# Tuning a nanobody against an Algoriphagus response regulator

The target was a response regulator receiver domain-containing protein from Algoriphagus, possibly just one domain of it. All structures and binding effects here were predicted by computer, and none came from an experiment.

Target sequence: MNFKEKIILHVDDDPDDRDLLREVMQKVAPNVKLTFAINGLQALETLNLAKETQSLPCLIVLDLNMPYLNGAQTFERIKADTSLSKIPIVVLSSGENPSDKSMFSQAGVDYFAKPIEFSALKAIGSHLANLCC

Starting nanobody, numbered sequentially rather than by an antibody scheme: QVQLVESGGGLVQAGGSLRLSCGASGTDISELGVGWYRQASGKQRELVASINTEGNTNYADSVKGRFTISRDNAKNTVYLQMNSLKPEDTAVYYCKAIELGTEIAQLYWGQGTQVTVSS

Predicted structure:
Amino acid sequence: MNFKEKIILHVDDDPDDRDLLREVMQKVAPNVKLTFAINGLQALETLNLAKETQSLPCLIVLDLNMPYLNGAQTFERIKADTSLSKIPIVVLSSGENPSDKSMFSQAGVDYFAKPIEFSALKAIGSHLANLCC
Amino acid sequence: QVQLVESGGGLVQAGGSLRLSCGASGTDISELGVGWYRQASGKQRELVASINTEGNTNYADSVKGRFTISRDNAKNTVYLQMNSLKPEDTAVYYCKAIELGTEIAQLYWGQGTQVTVSS
């Protein structure tokens, strides 16, 4: 049996945040698979090999506050690559920074603050699944 | 522990053929996107051929029509059949693989196998 694999790459250094999004996606869109990168450098390595092996994810969910290469730097490097820039990106941030929100809004990129409530995260999860459609 | 091991390299005359093998252990090759790469002495690494989990293939222009990538799930191996070899195909050949759909994305690579094509 071969379904079209719909894979979201979640870039986030916090294992609790990765576990929460996995739980949400299993409930709202079990046919969508999550894979993870723990920082921006690993995300870029993953994306470059995925590009070369025809294995690109349908969507990138990007946390901004990460060590080594932060989310804003990671975003800029993805957009600089013409093959990777076509992948939709959603920013899911642990804090509200008006400068970051303005920058991503000008780029036409969905920006969400990580919600406290599980139900709000489920709404975001449904949105992510629709973008990966 | 996941390992990729290349084999099948060697010395061959121009016009000849070789089949390279990328054998996987510790993982299921059917779950991997796999690429064959080569690096000639003093040159940058280049992608030669790739196959994704759906069986879709891609080839560099320089090898299209001469090389074929394939997967044998029963042997847990990806092959690169190289026909009509030319001296410019001389290089160390590497396989690299990516596993998506796991918790943390996993990248694997082998140590390489030398291919030498004499004129």

The nanobody's CDR3 lay across a target strand and helix. Its Glu103 and Ala105 made backbone hydrogen bonds with the strand's Phe36, Leu100 rested against target Ile7 and Thr35, and Ile98 and Leu107 covered the helix around Leu49. Framework Tyr37 and CDR2 residues Ser50, Asn52 and Asn56 hydrogen-bonded to target Glu52 and Gln54, where the helix becomes a loop.

Each variant was built on the best design so far, called the parent.

## 1. N52V, L100F, L107E

With N52V, L100F and L107E in place, predicted binding fell sharply. The model found no reliable pose. Valine could not supply Asn52's side-chain hydrogen bond, and glutamate at 107 would put a charge beside target Glu45 and Leu49, so either may have contributed.

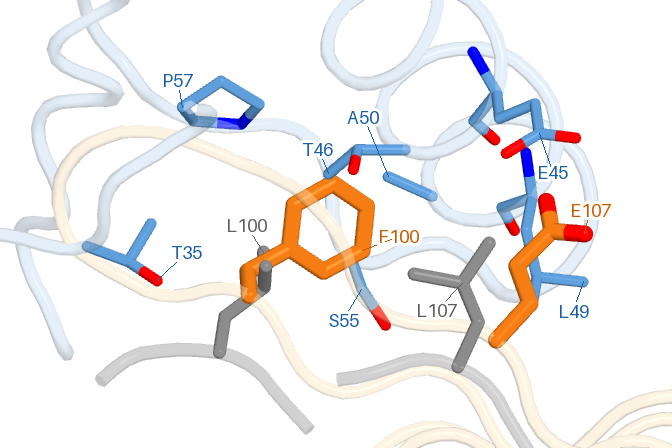
L100F and L107E overlaid on the parent's pose near target Thr35, Glu45 and Leu49, with old side chains gray, new ones orange and target residues blue. Each close-up shows one of several predicted models, with close polar atoms joined by dashes; the discussion ignores those that don't recur across predictions.

## 2. I98L, E103A, I104E

With I98L, E103A and I104E, the target was predicted to be engaged better than by the parent. Leu98 still covered target Leu49 and Ala50. Ala103 gave up a salt bridge to target Arg22 but escaped the like charge of Asp19 and kept the backbone pairing, while Glu104 added a hydrogen bond to target Gln42. All three were carried forward, their separate shares unknown.

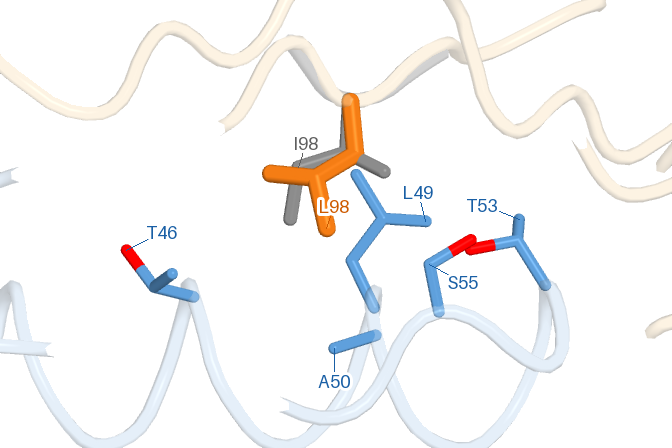
I98L beside target Thr46, Leu49 and Ala50.

## 3. G35H, T57S, A105W

The model suggested that G35H, T57S and A105W left affinity much lower. No convincing pose emerged. Binder Ala105 had sat between the target's strand and Thr46, where a tryptophan may not fit.

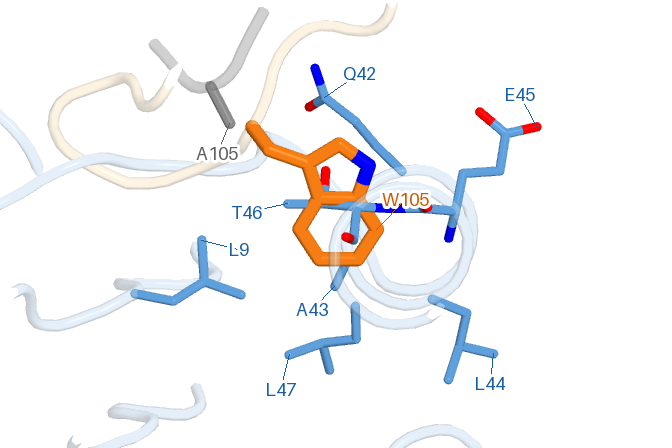
A105W overlaid on the parent's pose near target Leu9, Gln42 and Thr46.

## 4. D28S, L100Y

In predicted binding, D28S and L100Y made the nanobody superior to the parent. Tyr100 preserved leucine's contacts with target Ile7 and Thr35 and also reached Ser55, hydrogen-bonding to its backbone. That plausibly explains the gain, since binder position 28 made no lasting contact, although binder Glu31 also lost an unfavorable approach to target Glu5. Both substitutions were kept.

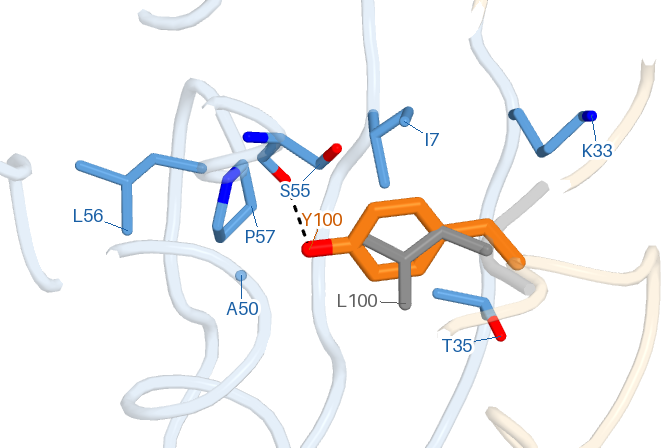
L100Y among target Ile7, Thr35 and Ser55.

## 5. K96F, L98T

Following K96F and L98T, the target was expected to be bound far worse than by the parent. The complex could not be placed with confidence. Threonine, smaller and more polar than Leu98, would probably cover target Leu49 and Ala50 poorly, and phenylalanine at 96 might crowd the same patch.

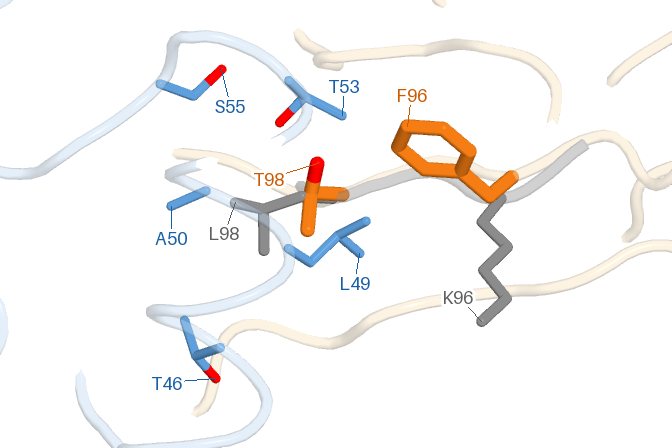
L98T and K96F overlaid on the parent's pose near target Leu49 and Ala50.

## 6. S50D, Y100S, T102V

S50D, Y100S and T102V appeared strongly unfavorable to modelled binding. The pose became uncertain. Aspartate at 50 would bring negative charge toward target Glu52, and serine at 100 would lack tyrosine's reach.

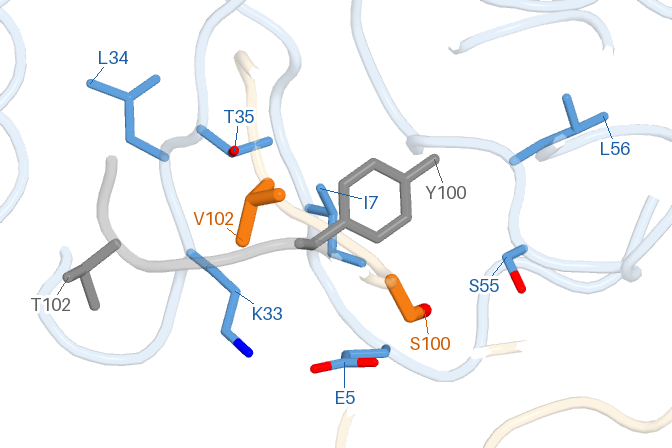
Y100S and T102V overlaid on the parent's pose near target Ile7, Leu34 and Thr35.

## 7. S50F, Y100M, A103S

With S50F, Y100M and A103S in place, computed binding dropped steeply. Again there was no trustworthy pose. Two binder hydroxyls disappeared together: Ser50's, which had faced target Glu52 and Gln54, and Tyr100's, beside target Ser55.

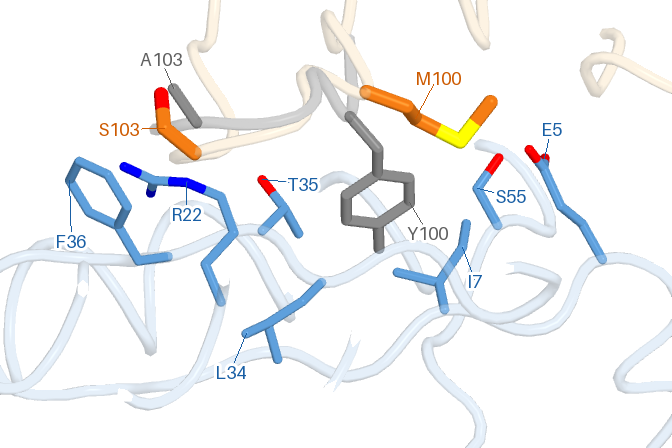
Y100M and A103S overlaid on the parent's pose near target Ile7, Thr35 and Phe36.

## 8. G33L, L107V

With G33L and L107V, the target was predicted to be engaged far worse than by the parent. In CDR1, Leu33 pressed against target Thr53 and Ser55, which glycine had only grazed, while binder Ser50 and Asn52 lost their hydrogen bonds to target Gln54. The added bulk may have displaced CDR2. The shorter Val107 also fell out of contact with target Thr46.

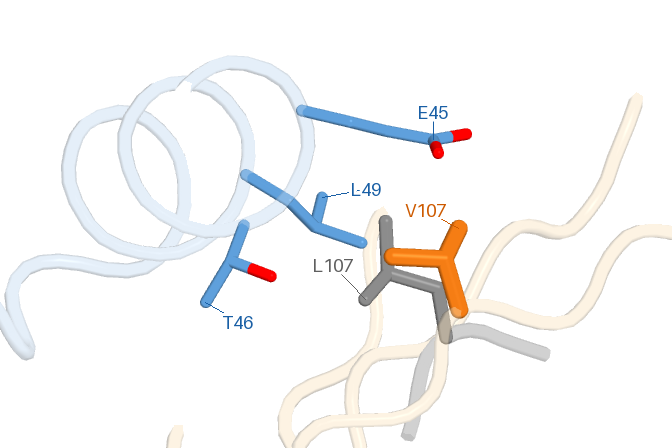
L107V facing target Glu45, Thr46 and Leu49.

## 9. G33T, E104F

The predictions indicated that G33T and E104F left affinity much lower. Phe104 traded target Gln42 for contacts with Arg18, Ala37 and Ile38. Thr33 met target Thr53 and Ser55, and binder Ser50 lost its hydrogen bonds to target Glu52 and Gln54. For a second time, enlarging position 33 coincided with a disturbed CDR2.

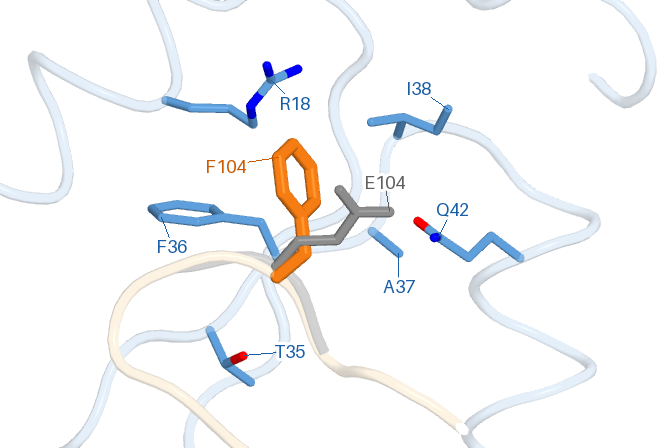
E104F near target Arg18, Phe36, Ile38 and Gln42.

## 10. E54G, E104G

In modelled binding, E54G and E104G made the nanobody superior to the parent. The contacts offered little explanation. Binder position 54 left target Lys4, position 104 lost its bond to target Gln42, and Ala103 lost its backbone bonds to the strand, though Ala105 regained contact with target Thr46. Glycine may have let the loops settle more comfortably. Both substitutions were kept.

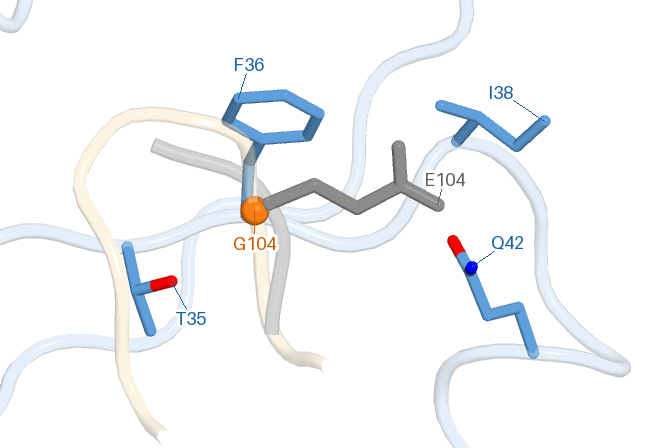
E104G near target Thr35, Phe36 and Gln42.

## 11. V34S, S50H, N52T

Following V34S, S50H and N52T, the target was expected to be bound much worse than by the parent. No dependable pose was found. Histidine and threonine can form hydrogen bonds, but their shapes may not reproduce those that Ser50 and Asn52 made with target Glu52 and Gln54.

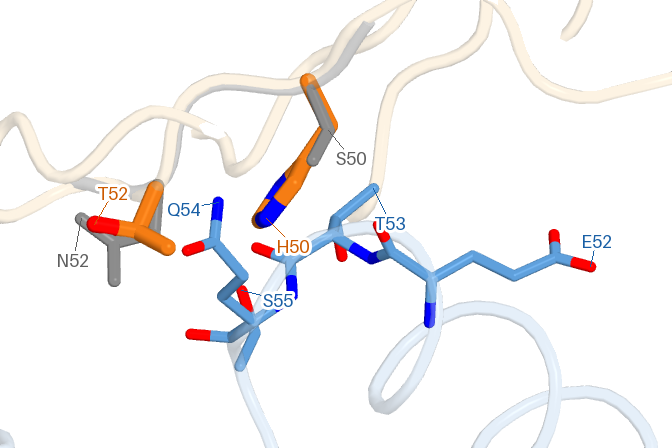
S50H and N52T overlaid on the parent's pose near target Glu52 and Gln54.

## 12. N58I, K96Y

N58I and K96Y seemed highly unfavorable to predicted binding. The model could not settle on a pose. Binder Asn58 had rested against target Gln54, and Lys96 against Leu49. This second aromatic at 96 hinted that rings fit poorly there, though neither was tested alone.

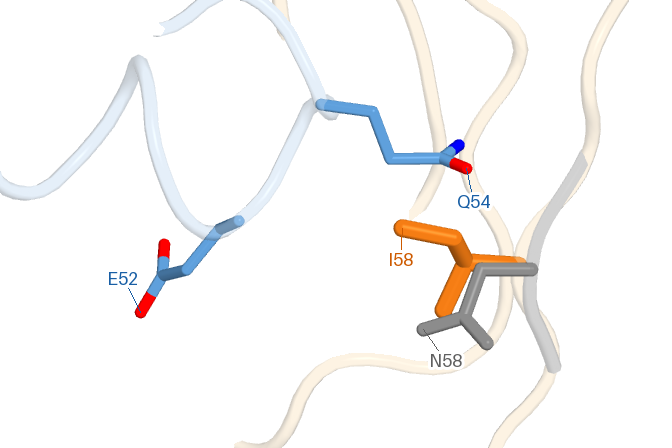
N58I overlaid on the parent's pose near target Glu52 and Gln54.

## 13. N56I, Y100R

With N56I and Y100R in place, predicted binding fell heavily. The pose was unresolved. Isoleucine would replace polar Asn56 beside target Asn2, and arginine would bring a charge to the hydrophobic target Ile7, probably a poor substitute for a ring.

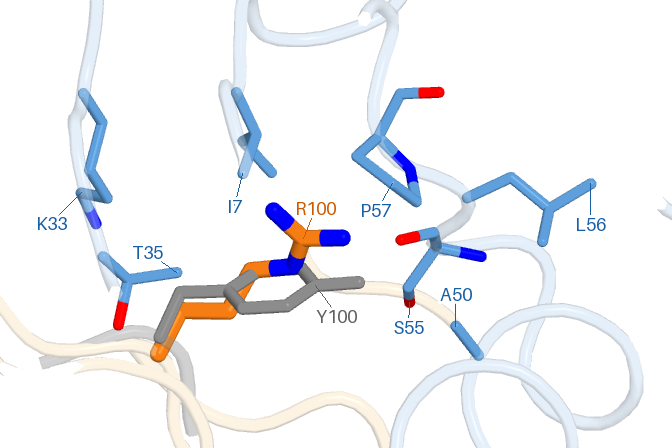
Y100R overlaid on the parent's pose near target Ile7, Lys33 and Ser55.

## 14. G33A, Y100L, G104E

With G33A, Y100L and G104E, the modelled target was engaged far worse than by the parent. Ala33 touched target Thr53, and Glu104 recovered its bond to Gln42. Leu100, however, reached only target Ile7, and binder Gly101 lost its backbone bond to Thr35, suggesting a looser CDR3.

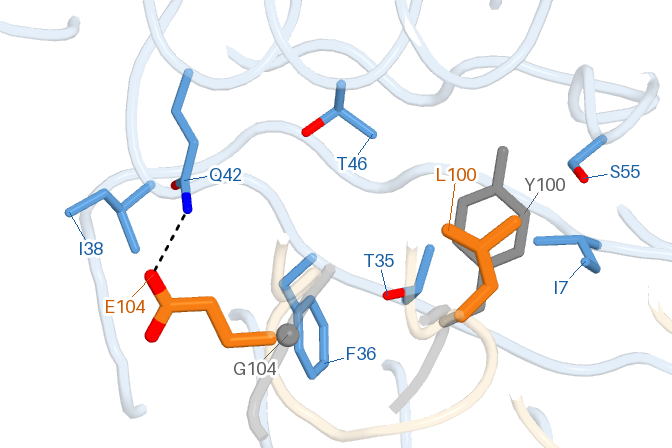
Y100L and G104E near target Ile7, Thr35 and Gln42.

## 15. Y100F, A103V

The model suggested that Y100F and A103V left affinity much lower. Phe100 retained tyrosine's packing and added contacts with target Lys33, but lost the hydrogen bond to Ser55. Val103, like alanine, only brushed target Phe36. The missing hydroxyl was therefore the likelier cause, though valine may have altered the loop's shape.

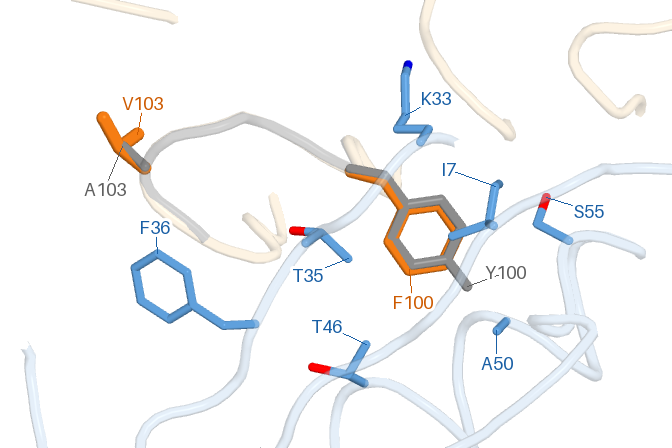
Y100F and A103V near target Ile7, Lys33, Phe36 and Ser55.

## What this target wants

The best design was variant 10, carrying D28S, E54G, I98L, L100Y, E103A and I104G relative to the start. Its interface was confidently modelled, and it was predicted to bind far better than the starting nanobody.

Final sequence: QVQLVESGGGLVQAGGSLRLSCGASGTSISELGVGWYRQASGKQRELVASINTGGNTNYADSVKGRFTISRDNAKNTVYLQMNSLKPEDTAVYYCKALEYGTAGAQLYWGQGTQVTVSS

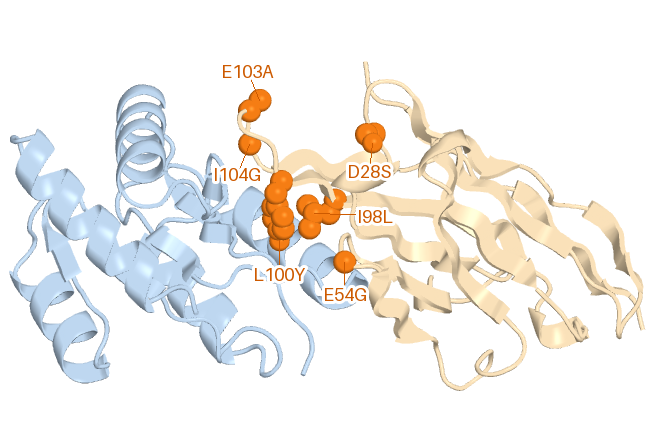
The final complex, with the target pale blue, the binder pale orange and side chains that differ from the start as orange spheres.

In CDR3, the predictions favor tyrosine at 100, with its ring against target Ile7 and Thr35 and its hydroxyl available to the Ser55 backbone. They favor leucines at 98 and 107, with Lys96, over target Leu49. Small residues suit binder positions 103 to 105, where Ala105 joins Gly101 in bonding to the target strand through the backbone.

At the helix end, they favor keeping binder Tyr37, Ser50, Asn52 and Asn56 as hydrogen-bonding partners for target Glu52 and Gln54, with glycine at binder position 33.

They argue against bulk at binder positions 33, 50 and 105, rings at 96, and negative charge facing target Glu45 or Glu52. Because substitutions always came in groups, each of these preferences remains an inference.